Designing a minibinder against a Weeksellaceae phosphohistidine phosphatase

Target, phosphohistidine phosphatase from Weeksellaceae: MKTIYLIRHAEAEHPENIEDFDRPLSENGHQEARKMAKHLVDSGCNIEGFFTSPAKRAATTCRYFAETFGNREVTKVVDLYEPLLTDIISTIANLKITCNSIAIFSHNNGITEFGKSIDESTPDFPTCGVGIYEINTNAWRNFQEAEGKLVNFFKPKDI

Starting minibinder: MSLFNENSPGGFLPYRNENGELTMSVRELRNLFAPDPVVGAKFEAILERFGAADADEIVFTEEAREALDALEREAIERKRARRAR

All structures and effects on binding described here were computed, and none was measured.

1. The first design carried L32→I/R80→A. Binder L32, in helix 1, had rested against target K76, and R80, in helix 3, had formed a salt bridge with target E82. The design was expected to be a much weaker binder than the start, with no reliable placement on the target. Losing a charge pair or branching the side chain close to the helix backbone may have been responsible.

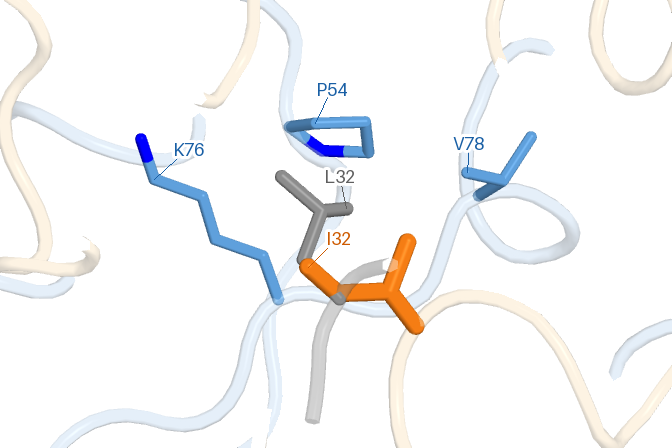
L32→I near target P54, K76 and V78, with the old side chain gray, the new one orange and target residues blue. Dashes in these pictures mark polar contacts in a single prediction; a bond that most other predictions lack is treated as absent in the text.

2. E6→P/G10→S/F12→M altered the binder's N-terminal loop, where E6 had lain against target H30, the G10 backbone had hydrogen-bonded to K56, and F12 had grazed K76. A far weaker binder was expected. Its position was uncertain, leaving no contacts to show which edit mattered.

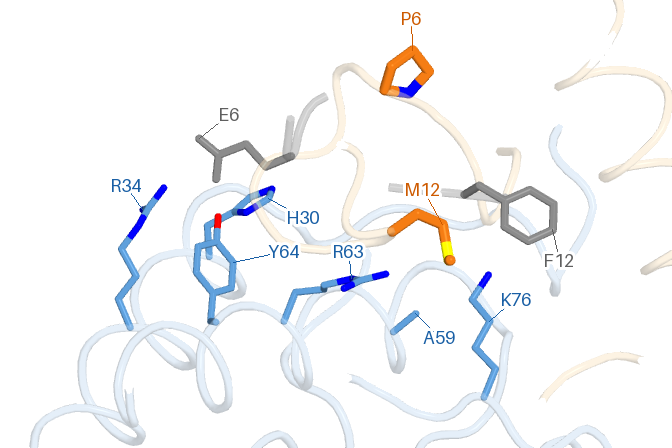
E6→P and F12→M, laid onto the earlier pose, with target H30, R34, Y64 and K76.

3. L32→R/R82→H replaced the leucine against target K76 and a helix 3 arginine that had only brushed target D79. This design too was expected to bind much more weakly, and it found no dependable pose. A positive charge beside the target's lysine was a plausible cause.

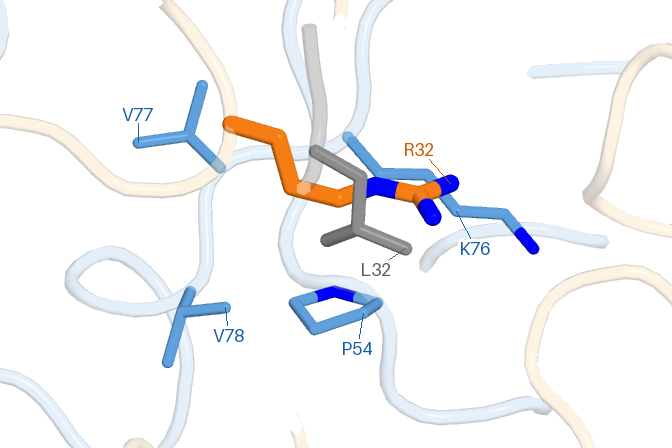
L32→R beside target P54, K76, V77 and V78.

4. In G10→Y/K79→P, the glycine had bonded to target K56 through its backbone. Binder K79, in helix 3, had touched target V78 and D79 and hydrogen-bonded to the backbone of D79 and Y81. Predicted binding fell sharply, and the docking was unresolved. Proline probably disturbed the helix, although the bulky tyrosine could also have hurt.

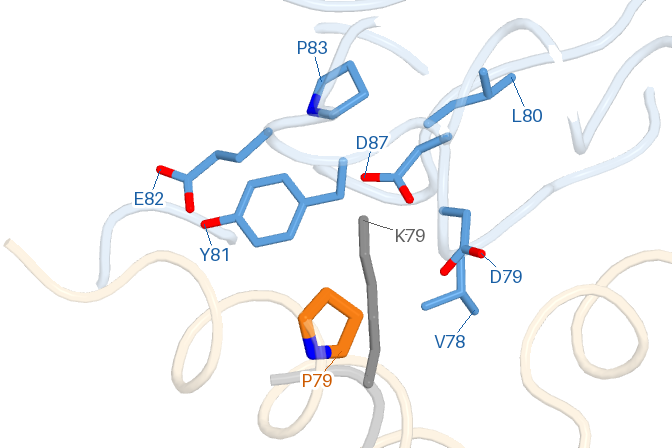
K79→P near target V78, D79 and Y81.

5. L13→K/E28→D changed a loop leucine that had covered target A59, T60 and R63. It also shortened a helix 1 glutamate that had paired with target R63, touched E73 and hydrogen-bonded to the V74 backbone. The result was expected to be a far weaker binder, without a credible pose. Lysine may have repelled R63, and aspartate may have been too short to reach both polar partners.

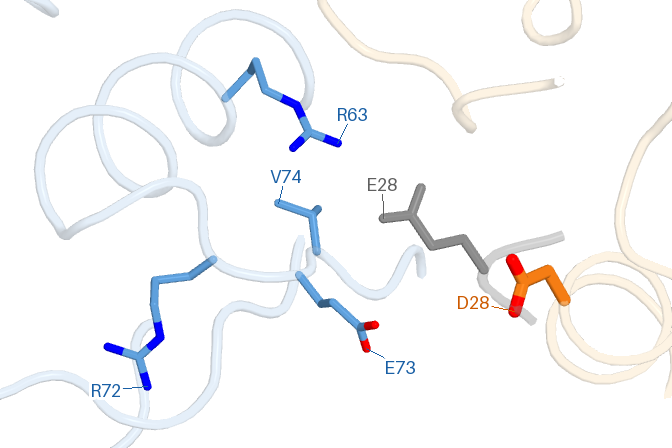
E28→D with target R63, E73 and V74.

6. E28→Y/L32→K replaced the helix 1 residues that had engaged target R63, E73, V74 and K76. Again a much weaker binder was expected, and no pose could be trusted. Removing the acid beside R63 and adding a base beside K76 both seemed ill suited to these positive residues.

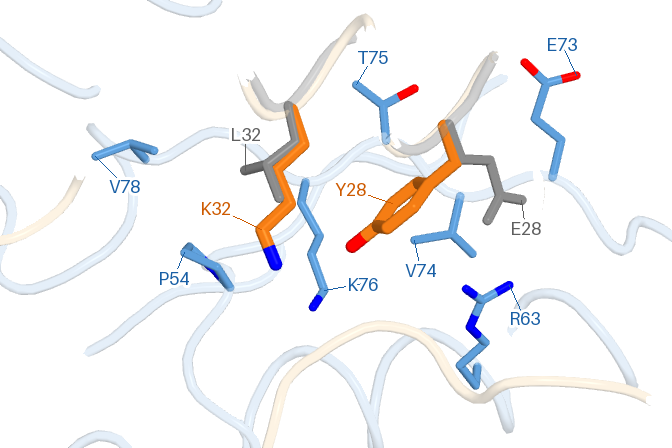
E28→Y and L32→K, laid onto the earlier pose, with target R63, E73, V74 and K76.

7. Y15→H/E28→D combined the shorter acid at the R63 salt bridge with a smaller ring in strand 1, where Y15 had hydrogen-bonded to target R63 and lain against R63 and R72. Expected binding was far weaker than for the start, still the running best, and the placement was doubtful. Both edits may have loosened the hold on R63.

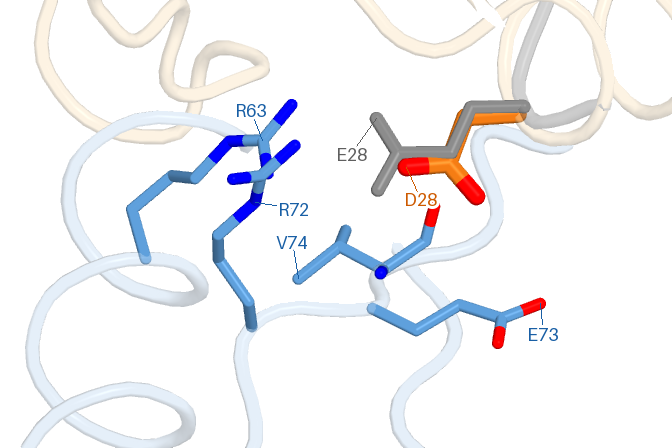
E28→D, laid onto the earlier pose, near target R63, R72, E73 and V74.

8. L3→R/L32→Y/K79→H spanned the interface. The backbone of loop residue L3 had bonded to target E67, L32 had touched K76, and K79 had met V78, D79 and Y81. The design was expected to be a stronger binder and became the running best. In a shifted pose, Y32 spread across target K76, V77 and V78, while H79 kept the lysine's neighbours and hydrogen-bonded to target D79. R3 had no lasting partner, and binder R27 lost its salt bridge to target E73. The broad, uncharged tyrosine ring may have suited this patch, though no edit was tested alone.

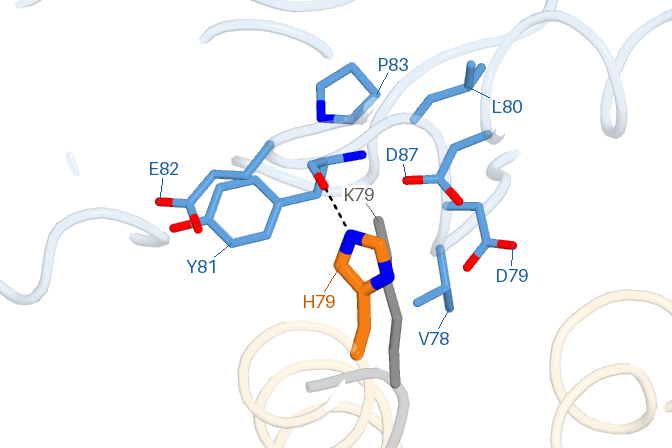
K79→H with target V78, D79 and Y81.

9. R3→D/L13→F reversed the charge of a loop residue with no stable contact and enlarged the leucine against target R63. A weaker binder was expected, so design 8 stood. D3 remained unengaged, F13 reached target A59 as well as R63, and binder Y32 moved from target V77 toward P54. These contacts did not explain the decline, though an acid near target E67 might have been unfavorable.

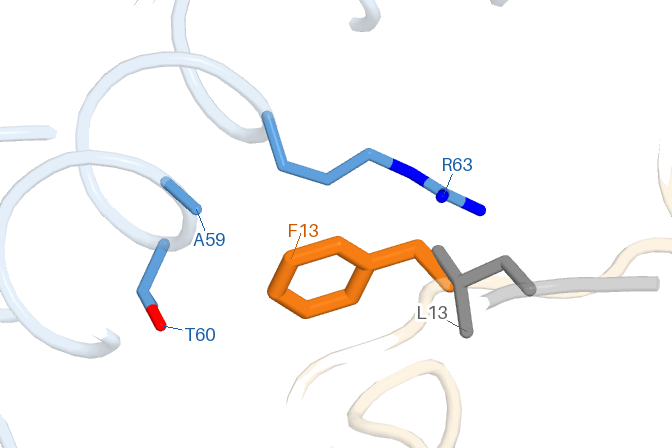
L13→F against target A59, T60 and R63.

10. G10→S/A75→L changed a loop glycine, by then without a regular partner, and a helix 3 alanine that had scarcely reached target V78. This design was expected to be a stronger binder, and both edits were kept in the new running best. L75 settled against V78, whereas S10 only grazed target K56. The pose shifted, bringing binder S2 and the R3 backbone into hydrogen bonds with target E67, and binder E6 into a salt bridge with R34. Leucine plausibly filled a hydrophobic gap, but serine may have contributed.

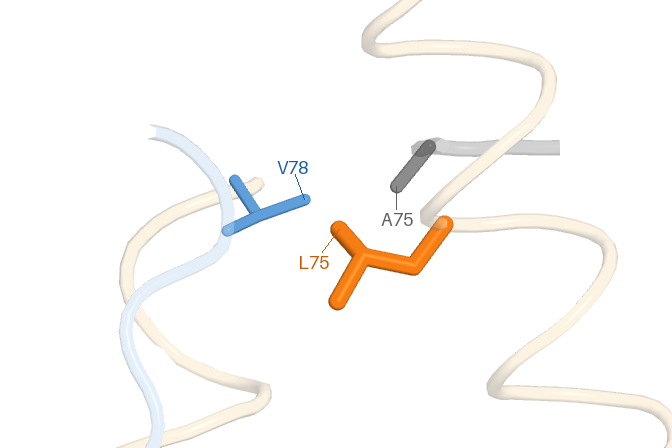
A75→L beside target V78.

11. E6→P/S8→Y returned to the loop. E6 had paired with target R34 and both touched and hydrogen-bonded to Y64, while the S8 backbone had bonded to K56. The expectation was for a stronger binder, which took over as the running best. P6 lay against target H30 and Y64, Y8 kept the backbone bond, S10 added another to K56, and F12 regained contact with K76. Proline may have helped shape the loop. Both E6→P and G10→S had appeared in design 2, so its poor showing probably reflected F12→M or the different surrounding sequence.

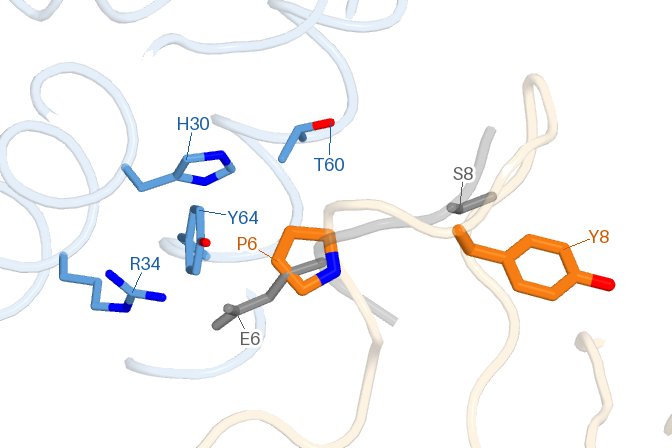
E6→P and S8→Y near target H30, R34, T60 and Y64.

12. Y8→W/R83→A enlarged the loop residue whose backbone held target K56. It also trimmed a helix 3 arginine that had paired with target D87 and bonded to the backbone of Y81 and E82. The design was expected to bind about as well as the running best and was not retained. W8 preserved the backbone bond, A83 made no lasting contact, and S10 lost its bond to K56. The arginine's contacts were apparently dispensable, unless tryptophan compensated.

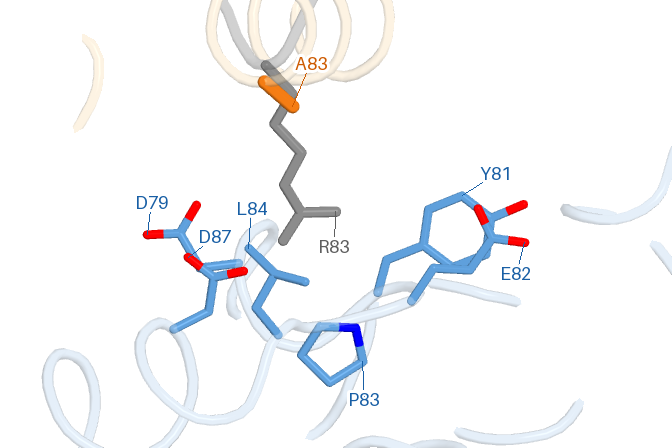
R83→A near target Y81, E82 and D87.

13. S2→H/Y32→A replaced a loop serine hydrogen-bonded to target E67 and the helix 1 tyrosine lying on P54 and K76. It was expected to be a weaker binder. H2 kept the bond and lay against target R34, Y64 and E67, but A32 hardly reached K76. The missing ring probably outweighed the histidine's added contacts.

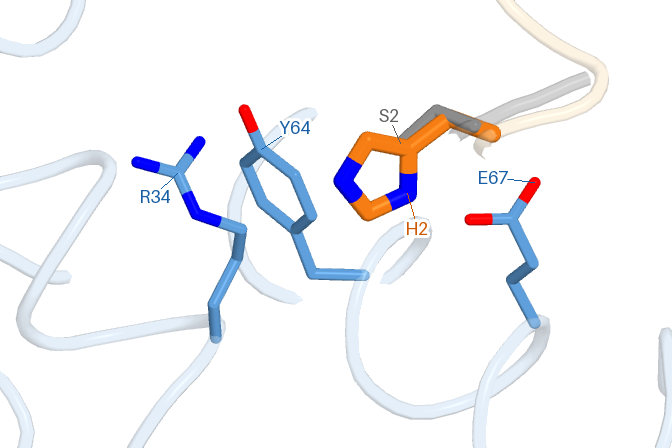
S2→H with target R34, Y64 and E67.

14. In Y8→F/E28→K/R83→H, the Y8 backbone had held target K56, E28 had joined R63, E73 and V74, and R83 had met Y81, E82 and D87. A much weaker binder was expected. K28 kept the bond to the V74 backbone but paired with target E73 in place of R63. H83 touched target L84 and hydrogen-bonded to D87, while the loop lost backbone bonds to K56 and E67. Since positions 8 and 83 had tolerated other edits in design 12, charge reversal beside R63 was the likeliest cause.

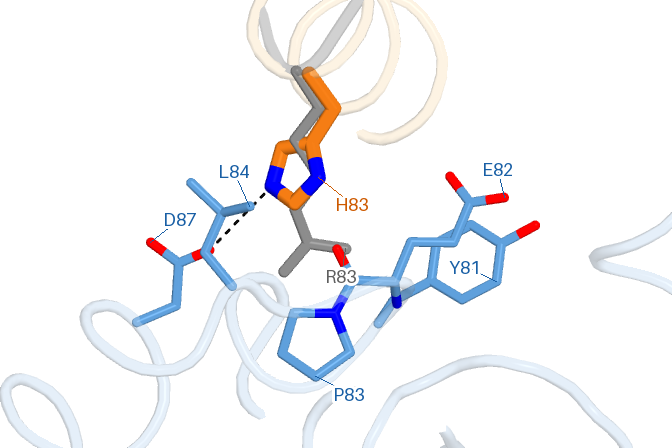
R83→H, with the old binder laid onto the new pose, near target E82, L84 and D87.

15. F4→M/R73→K exchanged a loop phenylalanine resting on target R63, Y64 and E67, and a helix 3 arginine just within reach of target D22. The design was expected to bind more weakly. M4 still touched R63 and Y64 and bonded to E67 through its backbone. K73 formed a salt bridge with D22, but binder F12 left target K76. Flexible methionine may have fitted the target helix less well than a flat ring.

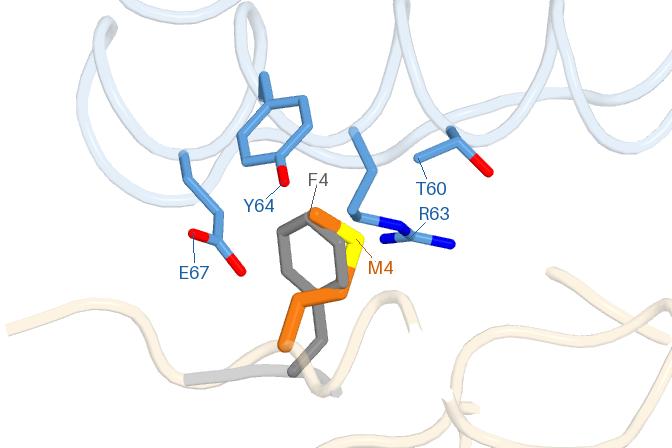
F4→M against target R63, Y64 and E67.

16. F12→L/N19→R/M24→L changed the loop ring on target K76, an unengaged loop asparagine, and a strand 2 methionine that had brushed target R63. Expected binding was essentially unchanged, and the edits were not kept. L12 only grazed K76, and neither R19 nor L24 had a steady partner, suggesting that these positions contributed little.

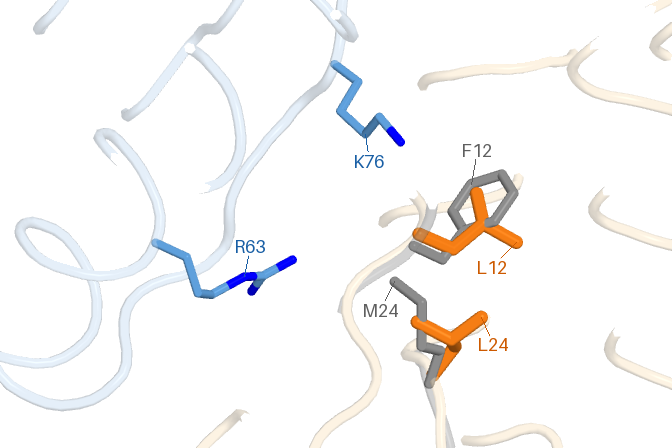
F12→L and M24→L near target R63 and K76.

Design 11 was the best overall. It carried L3→R/E6→P/S8→Y/G10→S/L32→Y/A75→L/K79→H, had a confidently modelled interface, and was expected to be a far stronger binder than the start.

Final sequence: MSRFNPNYPSGFLPYRNENGELTMSVRELRNYFAPDPVVGAKFEAILERFGAADADEIVFTEEAREALDALERELIERHRARRAR

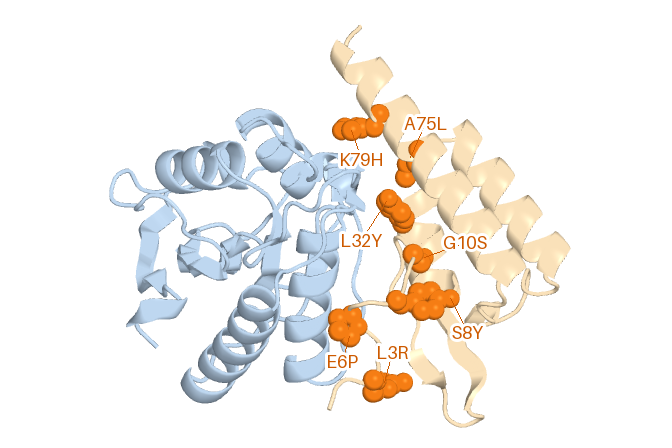
The final complex, with the target pale blue, the binder pale orange and the side chains changed from the start as orange spheres.

The predictions favored a binder that engaged this target with three elements. In the N-terminal loop, they favored an aromatic F4 on target R63, Y64 and E67, a compact P6 on H30 and Y64, and an aliphatic L13 on T60 and R63, supported by backbone bonds to K56, E67 and K76. In helix 1, they favored a full-length glutamate at 28, bridging target R63 and the V74 backbone, and a broad tyrosine at 32 over P54 and K76. In helix 3, they favored a hydrophobic L75 against target V78 and a hydrogen-bonding H79 at target D79, with binder E72 and I76 covering target F21. Binder positions 8, 12, 19, 24 and 83 appeared more tolerant.

Because edits always came in groups, the individual preferences remained inferences. The predictions argued against replacing E28, placing positive charge at 13 or 32 beside the target's basic residues, shrinking position 32, and putting proline within helix 3.